Biochemist: A tyrosine on one strand of the target sits against a cluster of hydrophobic side chains from our antibody Fv. The target is the TRAM domain of RimO, the ribosomal protein uS12 methylthiotransferase, from Rippkaea orientalis.

Its sequence is: QNCIGQTVPVLIEQENPQTGQLIGRSPRFAPEVDGLVYVQGEAPLNTIVPVQITHADVYDLYGKTNL

The starting Fv is: VH: EVQLVQSGAEVKKPGSSVKVSCKASGGSISDQPYSWVRQAPGQGLEWMGGIFAGFNIINYAQKFQGRVTITADESTSTAYMELSSLRSEDTAVYYCAREGLPDRGFDIWGQGTLVTVSS VL: NFMLTQPHSVSESPGKTVTISCTRSSGSIDSSILYWYQQRPGSAPTTVIYRGDERFSGVPDRFSGSIDSSSNSASLTISGLKTEDEADYYCQSSLRSPLSVVFGGGTKLTVL

Here is the predicted structure of the unmutated complex.
């Protein structure tokens, strides 16, 4: 599990209305994987954007997007 | 080489609030999650909550929900924990800790801040 | 929520081996999220073991960690016990939902 530093596609599914935090899932993961990707930056909901992974825990990923 | 430097000891009256600071010297407060952990005299470690400032994620332990507020100031590389409605059982050493190890493992601890609540 | 139960105290003589247990009350113990900390009197904790069995930087190889799924427990084993090992030891784990960090109650190790 060597995702840190990689850029993965992420479908942006929601934005926290209080904080603006973007949350998505990567189409690259198997359907049974229940991990979220927390994303710094701006991106439209329901789009797939490239996300560079900066931190990871057992289930979830954290990264940033330039657009 | 990152050091966590906390504010000094405080003596508080019941019913008041305390705000403890934790400066991440030599690093960024936003690149890693940070937690607050307290330890009453002669007692064990108790997690209070944490913040991952770069992603606007804040979590509180259920016991402290409603009394604790955790914030960070990225410009000063400093995290804060404020505990309100203080009681004598809140007398403890309060630690900040960096979650640099996967999934809430702590790799760096601050020196601790003694908060004494007495009438 | 779950609890991590540790013996209150253990003692052993220098040069011997001691084992400190950490039993999870509900849900399966998971090495990937299991940590051990040492706290000497008057000091902040320091990390000894992460991921159940990996030594943190600078920790002597006489410290080892293990998981026993059948008893739902983790163990910290200190061989070749030294007087400087006298400290409190805490295990720690977490839950994802709701997010929660859980420490064991702590074990005071006395080296006699």
């Amino acid at each position: 599990q060597n995702c840190i530093g990689q850029t993965v596609p992420v479908l942006i599914e929601q934005e926290n209305p209080q904080t603006g935090q973007l949350i998505g899932r990567s189409p690259r993961f198997a359907p049974e994987v229940d991990g979220l990707v927390y994303v710094q930056g701006e991106a439209p909901l329901n789009t797939i954007v490239p996300v560079q992974i900066t931190h990871a825990d057992v289930y979830d990923l954290y990264g940033k997007t330039n657009l | 080489e990152v050091q966590l430097v906390q504010s000094g000891a405080e003596v508080k009256k019941p019913g008041s609030s305390v705000k403890v600071s934790c400066k991440a010297s030599g690093g960024s407060i936003s690149d890693q999650p940070y937690s607050w952990v307290r330890q009453a005299p002669g007692q064990g470690l108790e997690w209070m909550g944490g913040i991952f400032a770069g992603f606007n994620i804040i979590n509180y332990a259920q016991k402290f929900q409603g009394r604790v507020t955790i914030t960070a100031d990225e410009s000063t590389s400093t995290a804060y924990m404020e505990l309100s409605s203080l009681r004598s059982e809140d007398t403890a050493v309060y630690y900040c800790a960096r979650e640099g190890l996967p999934d809430r493992g702590f790799d760096i601890w601050g020196q601790g801040t003694l908060v004494t609540v007495s009438s | 929520n779950f609890m991590l139960t540790q013996p209150h105290s253990v003692s052993e003589s220098p040069g011997k081996t001691v084992t400190i247990s950490c039993t999870r009350s509900s849900g399966s113990i998971d090495s990937s999220i299991l940590y051990w900390y040492q706290q000497r009197p008057g000091s902040a904790p320091t990390t000894v073991i992460y991921r159940g069995d990996e030594r943190f930087s600078g920790v002597p190889d006489r410290f080892s960690g293990s998981i026993d799924s059948s008893s739902n427990s983790a163990s910290l084993t200190i061989s070749g016990l030294k007087t400087e090992d006298e400290a409190d030891y805490y295990c720690q784990s977490s839950l994802r939902s709701p997010l929660s960090v859980v420490f064991g109650g702590g074990t005071k190790l006395t080296v006699l």

Structural biologist: That tyrosine is Y62, numbering sequentially along each chain. Antibody residues are labelled heavy-chain or light-chain, and the rest are the target's. Every structure and binding outcome here is a computer prediction, not a measurement.

Biochemist: The first step is heavy-chain I to K at position 57, in CDR-H2. The isoleucine rests against the target's Y38 and Y62.

Structural biologist: The variant is a poorer predicted binder, so the start remains our baseline. No reliable pose emerges, but a charged tip probably suits those rings less than a compact hydrocarbon does.

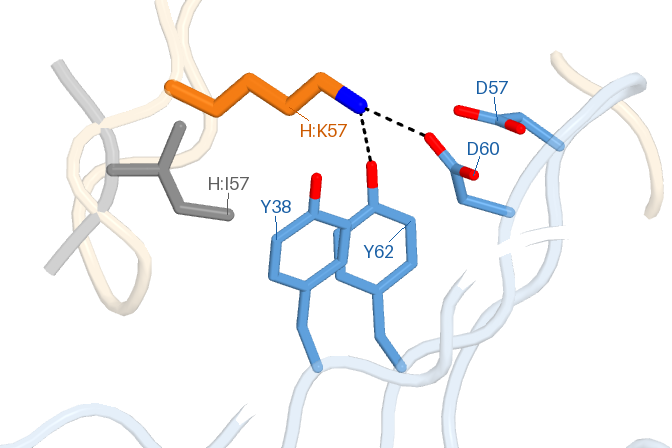
Heavy-chain I to K at position 57, with the old side chain gray, the new one orange, and target Y38, D57, D60 and Y62 blue. Dashes in these pictures mark polar contacts in a single prediction; the description keeps to bonds found in a majority of the models.

Biochemist: What about heavy-chain N to L at position 56, where the asparagine touches T19?

Structural biologist: It outperforms in silico and becomes the baseline. Leucine contacts both T19 and Q21, and the backbones of heavy-chain F55 and L56 hydrogen-bond to Q21. Around the target's H55, heavy-chain D31 and L101 gain contact while heavy-chain P33 loses it. The loop may be seating more snugly.

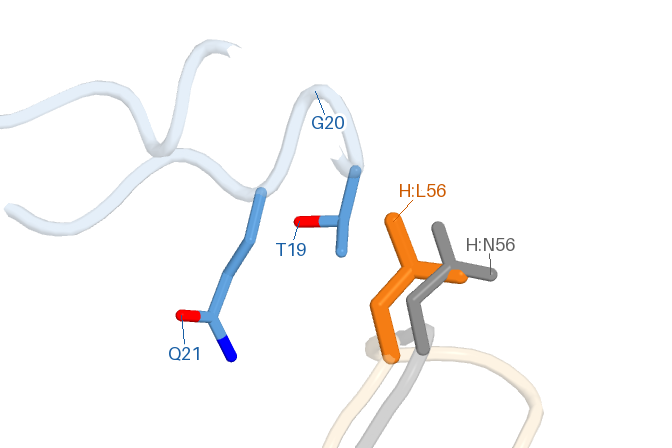
Heavy-chain N to L at position 56, beside target T19, G20 and Q21.

Biochemist: Back at the Y38 and Y62 contact, how does heavy-chain I to L at position 57 fare?

Structural biologist: Predicted binding is about the same, and isoleucine stays. Leucine meets both tyrosines, although the new contacts with Q21 disappear. Either branched hydrocarbon seems acceptable here.

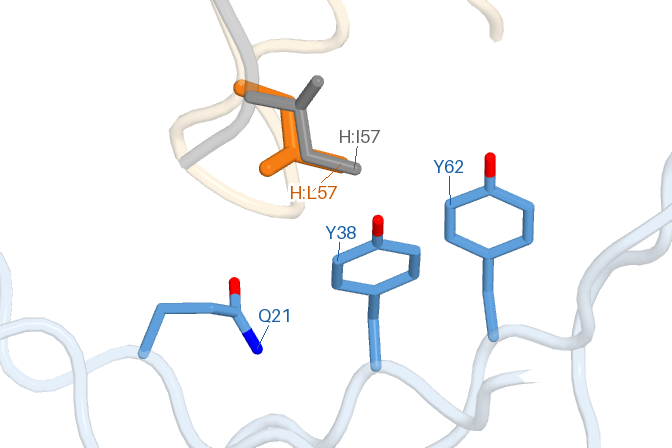
Heavy-chain I to L at position 57, with target Q21, Y38 and Y62.

Biochemist: In CDR-H3, take heavy-chain R to K at position 104. The arginine lies against the target's D57 and forms a salt bridge with it.

Structural biologist: By the model, that is far less likely to bind, and its placement is uncertain. The charge is preserved, so arginine's reach or its flat, hydrogen-bonding guanidinium presumably matters.

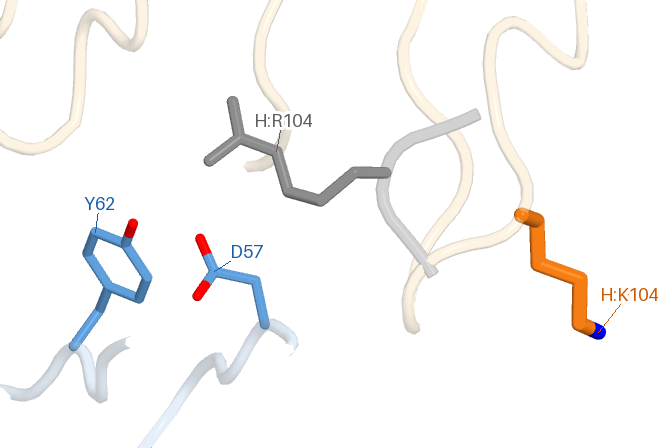
Heavy-chain R to K at position 104, overlaid on the baseline pose near target D57 and Y62.

Biochemist: Nearby is heavy-chain P to E at position 102. The proline shares a backbone-to-backbone hydrogen bond with V58.

Structural biologist: This one underperforms in silico, with no dependable pose. Losing proline may loosen the loop, and glutamate would bring negative charge toward the target's D57.

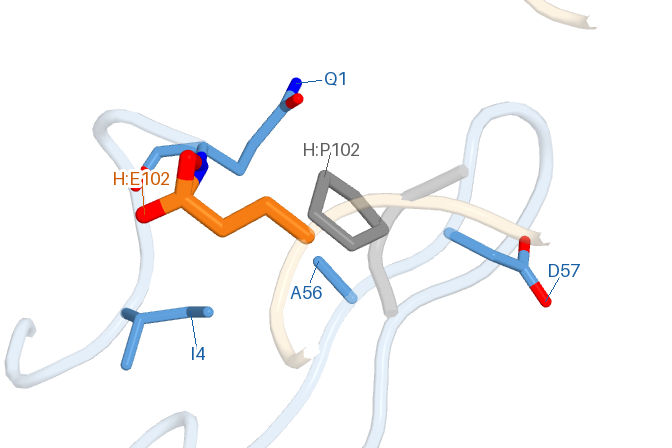
Heavy-chain P to E at position 102, with target Q1, I4, A56 and D57.

Biochemist: Now two changes together: heavy-chain L to D at position 56 and light-chain R to K at position 96. The leucine contacts T19 and Q21. The arginine, in CDR-L3, pairs with D60, leans on Y59 and hydrogen-bonds to the backbone of D34.

Structural biologist: They give a much poorer predicted binder that the model cannot place with confidence. Aspartate may sacrifice packing, and lysine may not span the arginine's partners, but their effects cannot be separated.

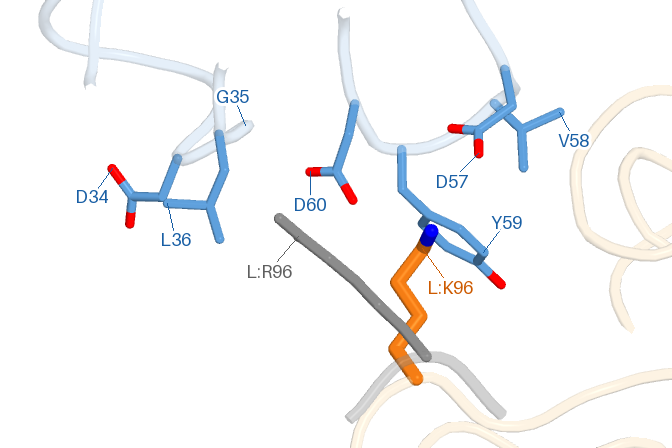
Light-chain R to K at position 96, overlaid on the baseline pose near target D34, Y59 and D60.

Biochemist: What of heavy-chain F to V at position 52 with heavy-chain G to S at position 54? The phenylalanine sits against H55 and Y62, and the glycine's backbone hydrogen-bonds to Q40.

Structural biologist: The pair underperforms badly in silico and yields no trustworthy pose. Valine could be too short to cover those rings, though this step alone cannot assign blame.

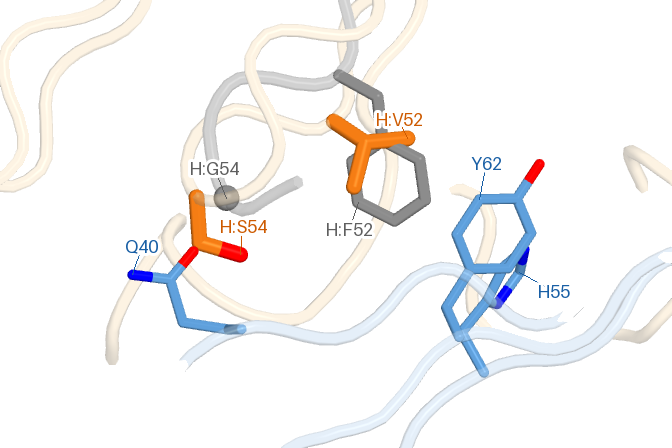
Heavy-chain F to V at position 52 and G to S at position 54, with target Q40, H55 and Y62.

Biochemist: Next come heavy-chain D to L at position 31 and light-chain S to L at position 94. The aspartate, in CDR-H1, bonds through its backbone to H55, while the serine only grazes Y59.

Structural biologist: Binding becomes much less likely, by the model, and there is no firm pose to explain why. Larger, greasy side chains might crowd the interface or reshape a loop, and either change could be responsible.

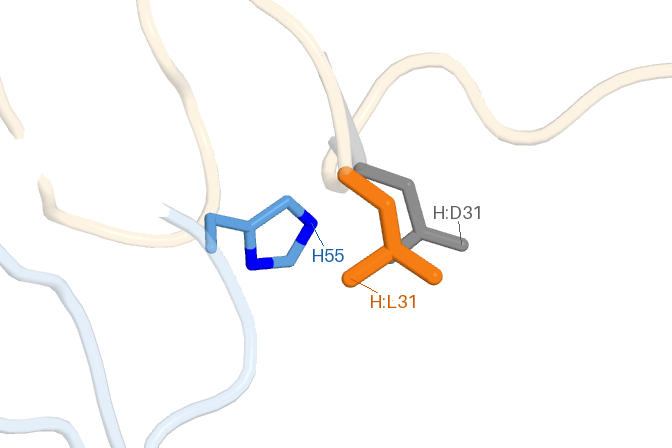
Heavy-chain D to L at position 31, overlaid on the baseline pose near target H55.

Biochemist: And heavy-chain G to S at position 54 alone, at that backbone bond to Q40?

Structural biologist: It comes out level in silico, so the baseline stands. Serine keeps the bond. That points to the valine at heavy-chain position 52 as the main liability in the earlier pair.

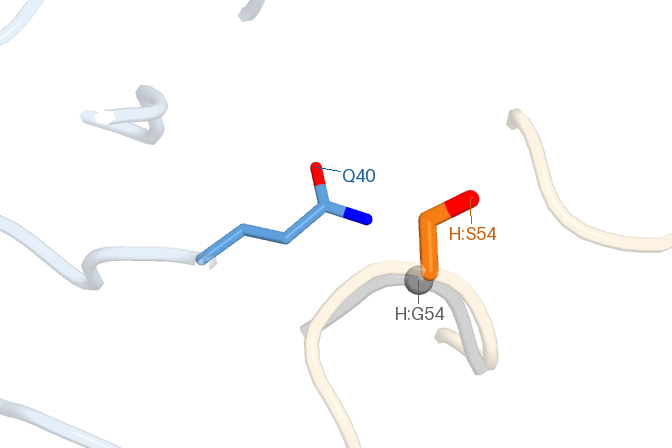
Heavy-chain G to S at position 54, beside target Q40.

Biochemist: Consider heavy-chain L to R at position 56 with heavy-chain F to L at position 106. The old leucine touches T19 and Q21, whereas the phenylalanine has no consistent target contact.

Structural biologist: This is a better predicted binder, and both changes enter the baseline. Arginine rests on T19, hydrogen-bonds to that residue's backbone and keeps its own backbone bond to Q21. Heavy-chain R104 gains a hydrogen bond to Y62, while heavy-chain F55 loses its bond to Q21. A long stem with a polar tip plausibly suits this edge. Heavy-chain L106 makes no lasting contact, but could contribute indirectly.

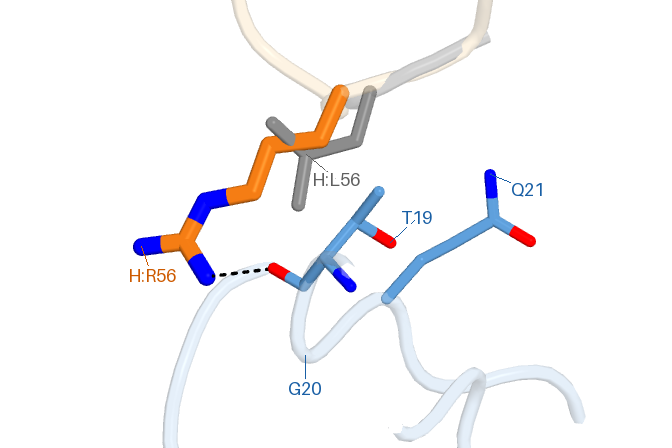
Heavy-chain L to R at position 56, with target T19, G20 and Q21.

Biochemist: On that baseline, what does heavy-chain G to D at position 54 do? Glycine offers Q40 only its backbone bond.

Structural biologist: The model rates it more likely to bind, and it is carried forward. Aspartate packs against Q40 in place of that bond. Heavy-chain R56 shifts its hydrogen bond from the backbone of T19 to that of G20, and heavy-chain R104 trades its Y62 bond for contact with Y59. Aspartate may offer Q40 a surface that glycine and serine are too small to supply.

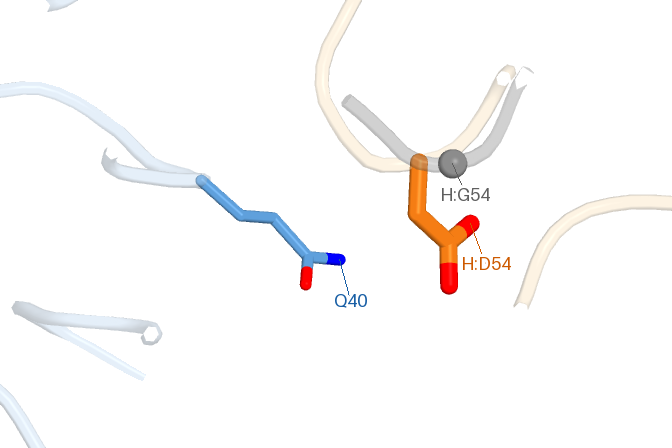
Heavy-chain G to D at position 54, beside target Q40.

Biochemist: How about light-chain D to F at position 30 with light-chain P to Q at position 98? The aspartate has no regular partner on the target, and the proline lies against Y38.

Structural biologist: Together they underperform by a wide margin in silico. Yet glutamine still touches Y38 and adds a hydrogen bond to it, while phenylalanine finds no stable contact. The contacts don't explain this loss.

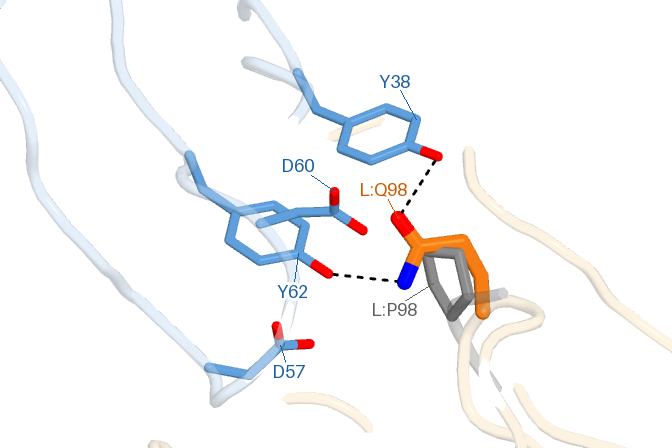
Light-chain P to Q at position 98, with target Y38, D57, D60 and Y62.

Biochemist: Then there is heavy-chain F to L at position 55. Its ring nestles among Y38, V39, Q40, Y62 and G63.

Structural biologist: Leucine makes a far poorer predicted binder, without a convincing pose. This patch of the target's strands probably needs a broad, flat ring to fill it.

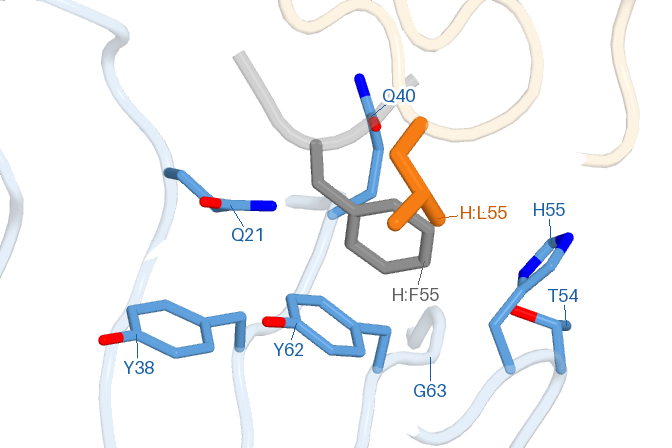
Heavy-chain F to L at position 55, with target Y38, Q40, Y62 and G63.

Biochemist: What happens with heavy-chain R to M at position 104? The arginine now touches Y59 as well as pairing with D57.

Structural biologist: The design is much less likely to bind, by the model, and its pose is unresolved. Methionine is long but cannot form the salt bridge. Taken with lysine, that suggests both charge and guanidinium shape count.

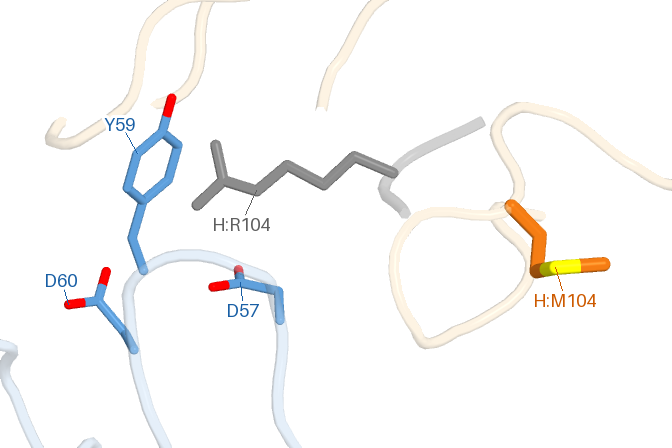
Heavy-chain R to M at position 104, overlaid on the baseline pose near target D57, Y59 and D60.

Biochemist: Take heavy-chain P to G at position 102. Here the proline presses on D57 and holds its backbone bond with V58.

Structural biologist: In silico, it underperforms severely. Glycine merely brushes H55, A56 and D57, and the V58 bond is gone. Heavy-chain D103 gains a backbone bond to D57 but brings like charges together. As with glutamate, I suspect the loop misses proline's rigidity.

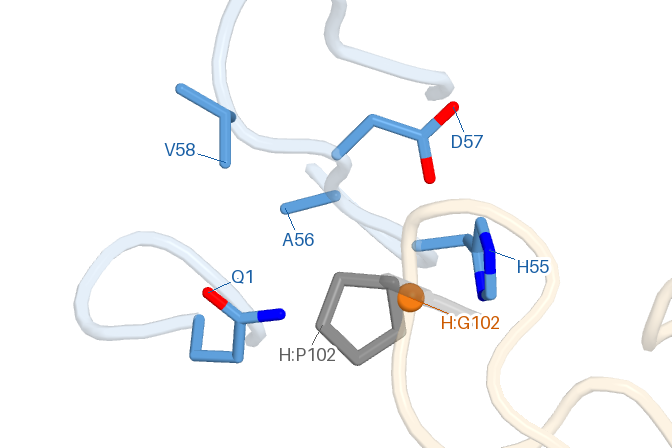
Heavy-chain P to G at position 102, with target H55, A56, D57 and V58.

Biochemist: And heavy-chain F to D at position 52, where the ring meets H55 and Y62?

Structural biologist: That gives a much poorer predicted binder, with no settled pose. Aspartate removes the aromatic surface and would probably be costly to bury. The valine variant also hints that a large ring belongs here.

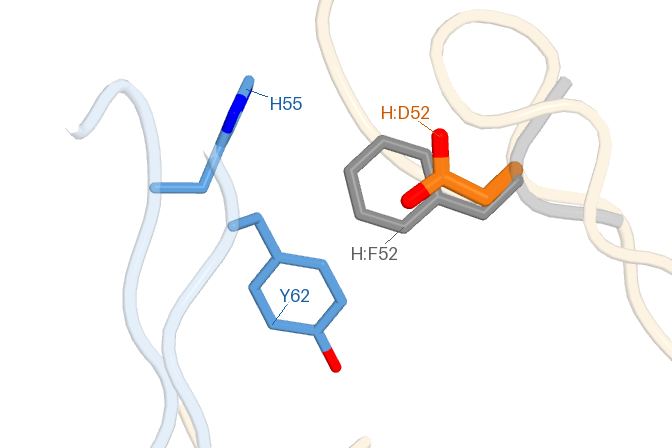
Heavy-chain F to D at position 52, overlaid on the baseline pose near target H55 and Y62.

Biochemist: What about light-chain P to G at position 98, the proline against Y38?

Structural biologist: By the model, it is less likely to bind. Glycine hardly reaches Y38, heavy-chain P102 loses its V58 bond, and heavy-chain R104 leaves Y59. This proline may both cover the tyrosine and help position CDR-H3.

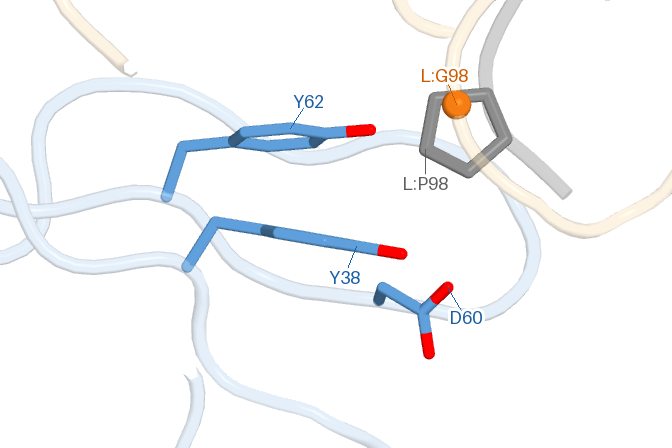
Light-chain P to G at position 98, with target Y38, D60 and Y62.

Biochemist: How does heavy-chain F to Y at position 55 fare, in the patch formed by Y38, V39, Q40, Y62 and G63?

Structural biologist: It greatly underperforms in silico. Tyrosine hydrogen-bonds to T54 and the backbone of G63, but loses V39. Heavy-chain F52 also leaves H55, heavy-chain R56 loses its Q21 bond, and heavy-chain R104 leaves Y59. Accommodating the hydroxyl seems to displace more than the new bonds repay.

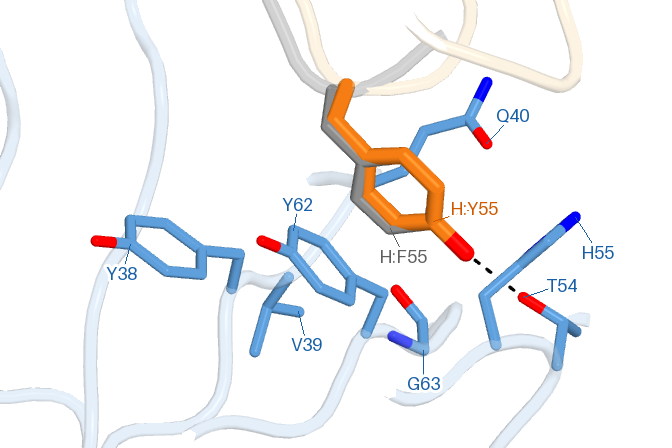
Heavy-chain F to Y at position 55, with target Y38, V39, Q40, T54, Y62 and G63.

Biochemist: Which design ranks best overall?

Structural biologist: The one with heavy-chain G to D at position 54, N to R at position 56 and F to L at position 106. It is a far better predicted binder than the start, with a confidently modelled interface in which heavy-chain R56 also forms a salt bridge with E42.

Its sequence is: VH: EVQLVQSGAEVKKPGSSVKVSCKASGGSISDQPYSWVRQAPGQGLEWMGGIFADFRIINYAQKFQGRVTITADESTSTAYMELSSLRSEDTAVYYCAREGLPDRGLDIWGQGTLVTVSS VL: NFMLTQPHSVSESPGKTVTISCTRSSGSIDSSILYWYQQRPGSAPTTVIYRGDERFSGVPDRFSGSIDSSSNSASLTISGLKTEDEADYYCQSSLRSPLSVVFGGGTKLTVL

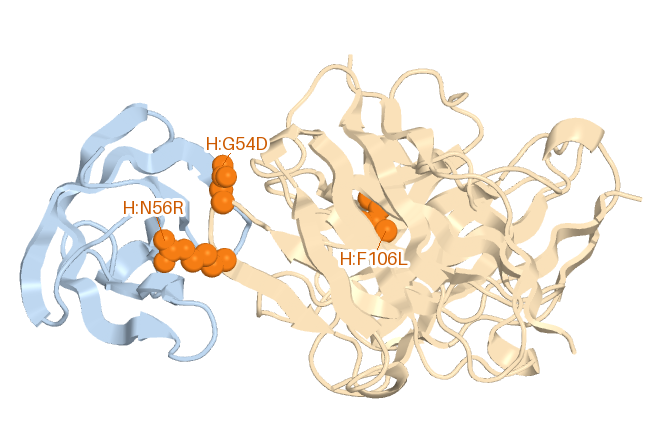
The whole final complex, with the target pale blue, the binder pale orange and side chains that differ from the start as orange spheres.

Biochemist: So what does this target want from a binder?

Structural biologist: The predictions favor nonpolar cover over its strands around Y38, H55 and Y62: phenylalanine at heavy-chain positions 52 and 55, isoleucine or leucine at heavy-chain 57, and proline at light-chain 98. At its acidic loop, they favor heavy-chain R104 pairing with D57 and heavy-chain P102 bonding to V58. Light-chain R96 pairs with D60, though no step isolates its contribution. At the polar edge, they favor aspartate at heavy-chain 54 and a side chain with more packing surface than asparagine at heavy-chain 56, with arginine ranking highest in company with heavy-chain L106.

They disfavor shrinking either phenylalanine, adding a hydroxyl to heavy-chain F55, putting charge at heavy-chain 52 or 57, replacing either proline, and substituting even lysine for heavy-chain R104. Extra hydrogen bonds are not expected to help when they come at the cost of the surrounding fit.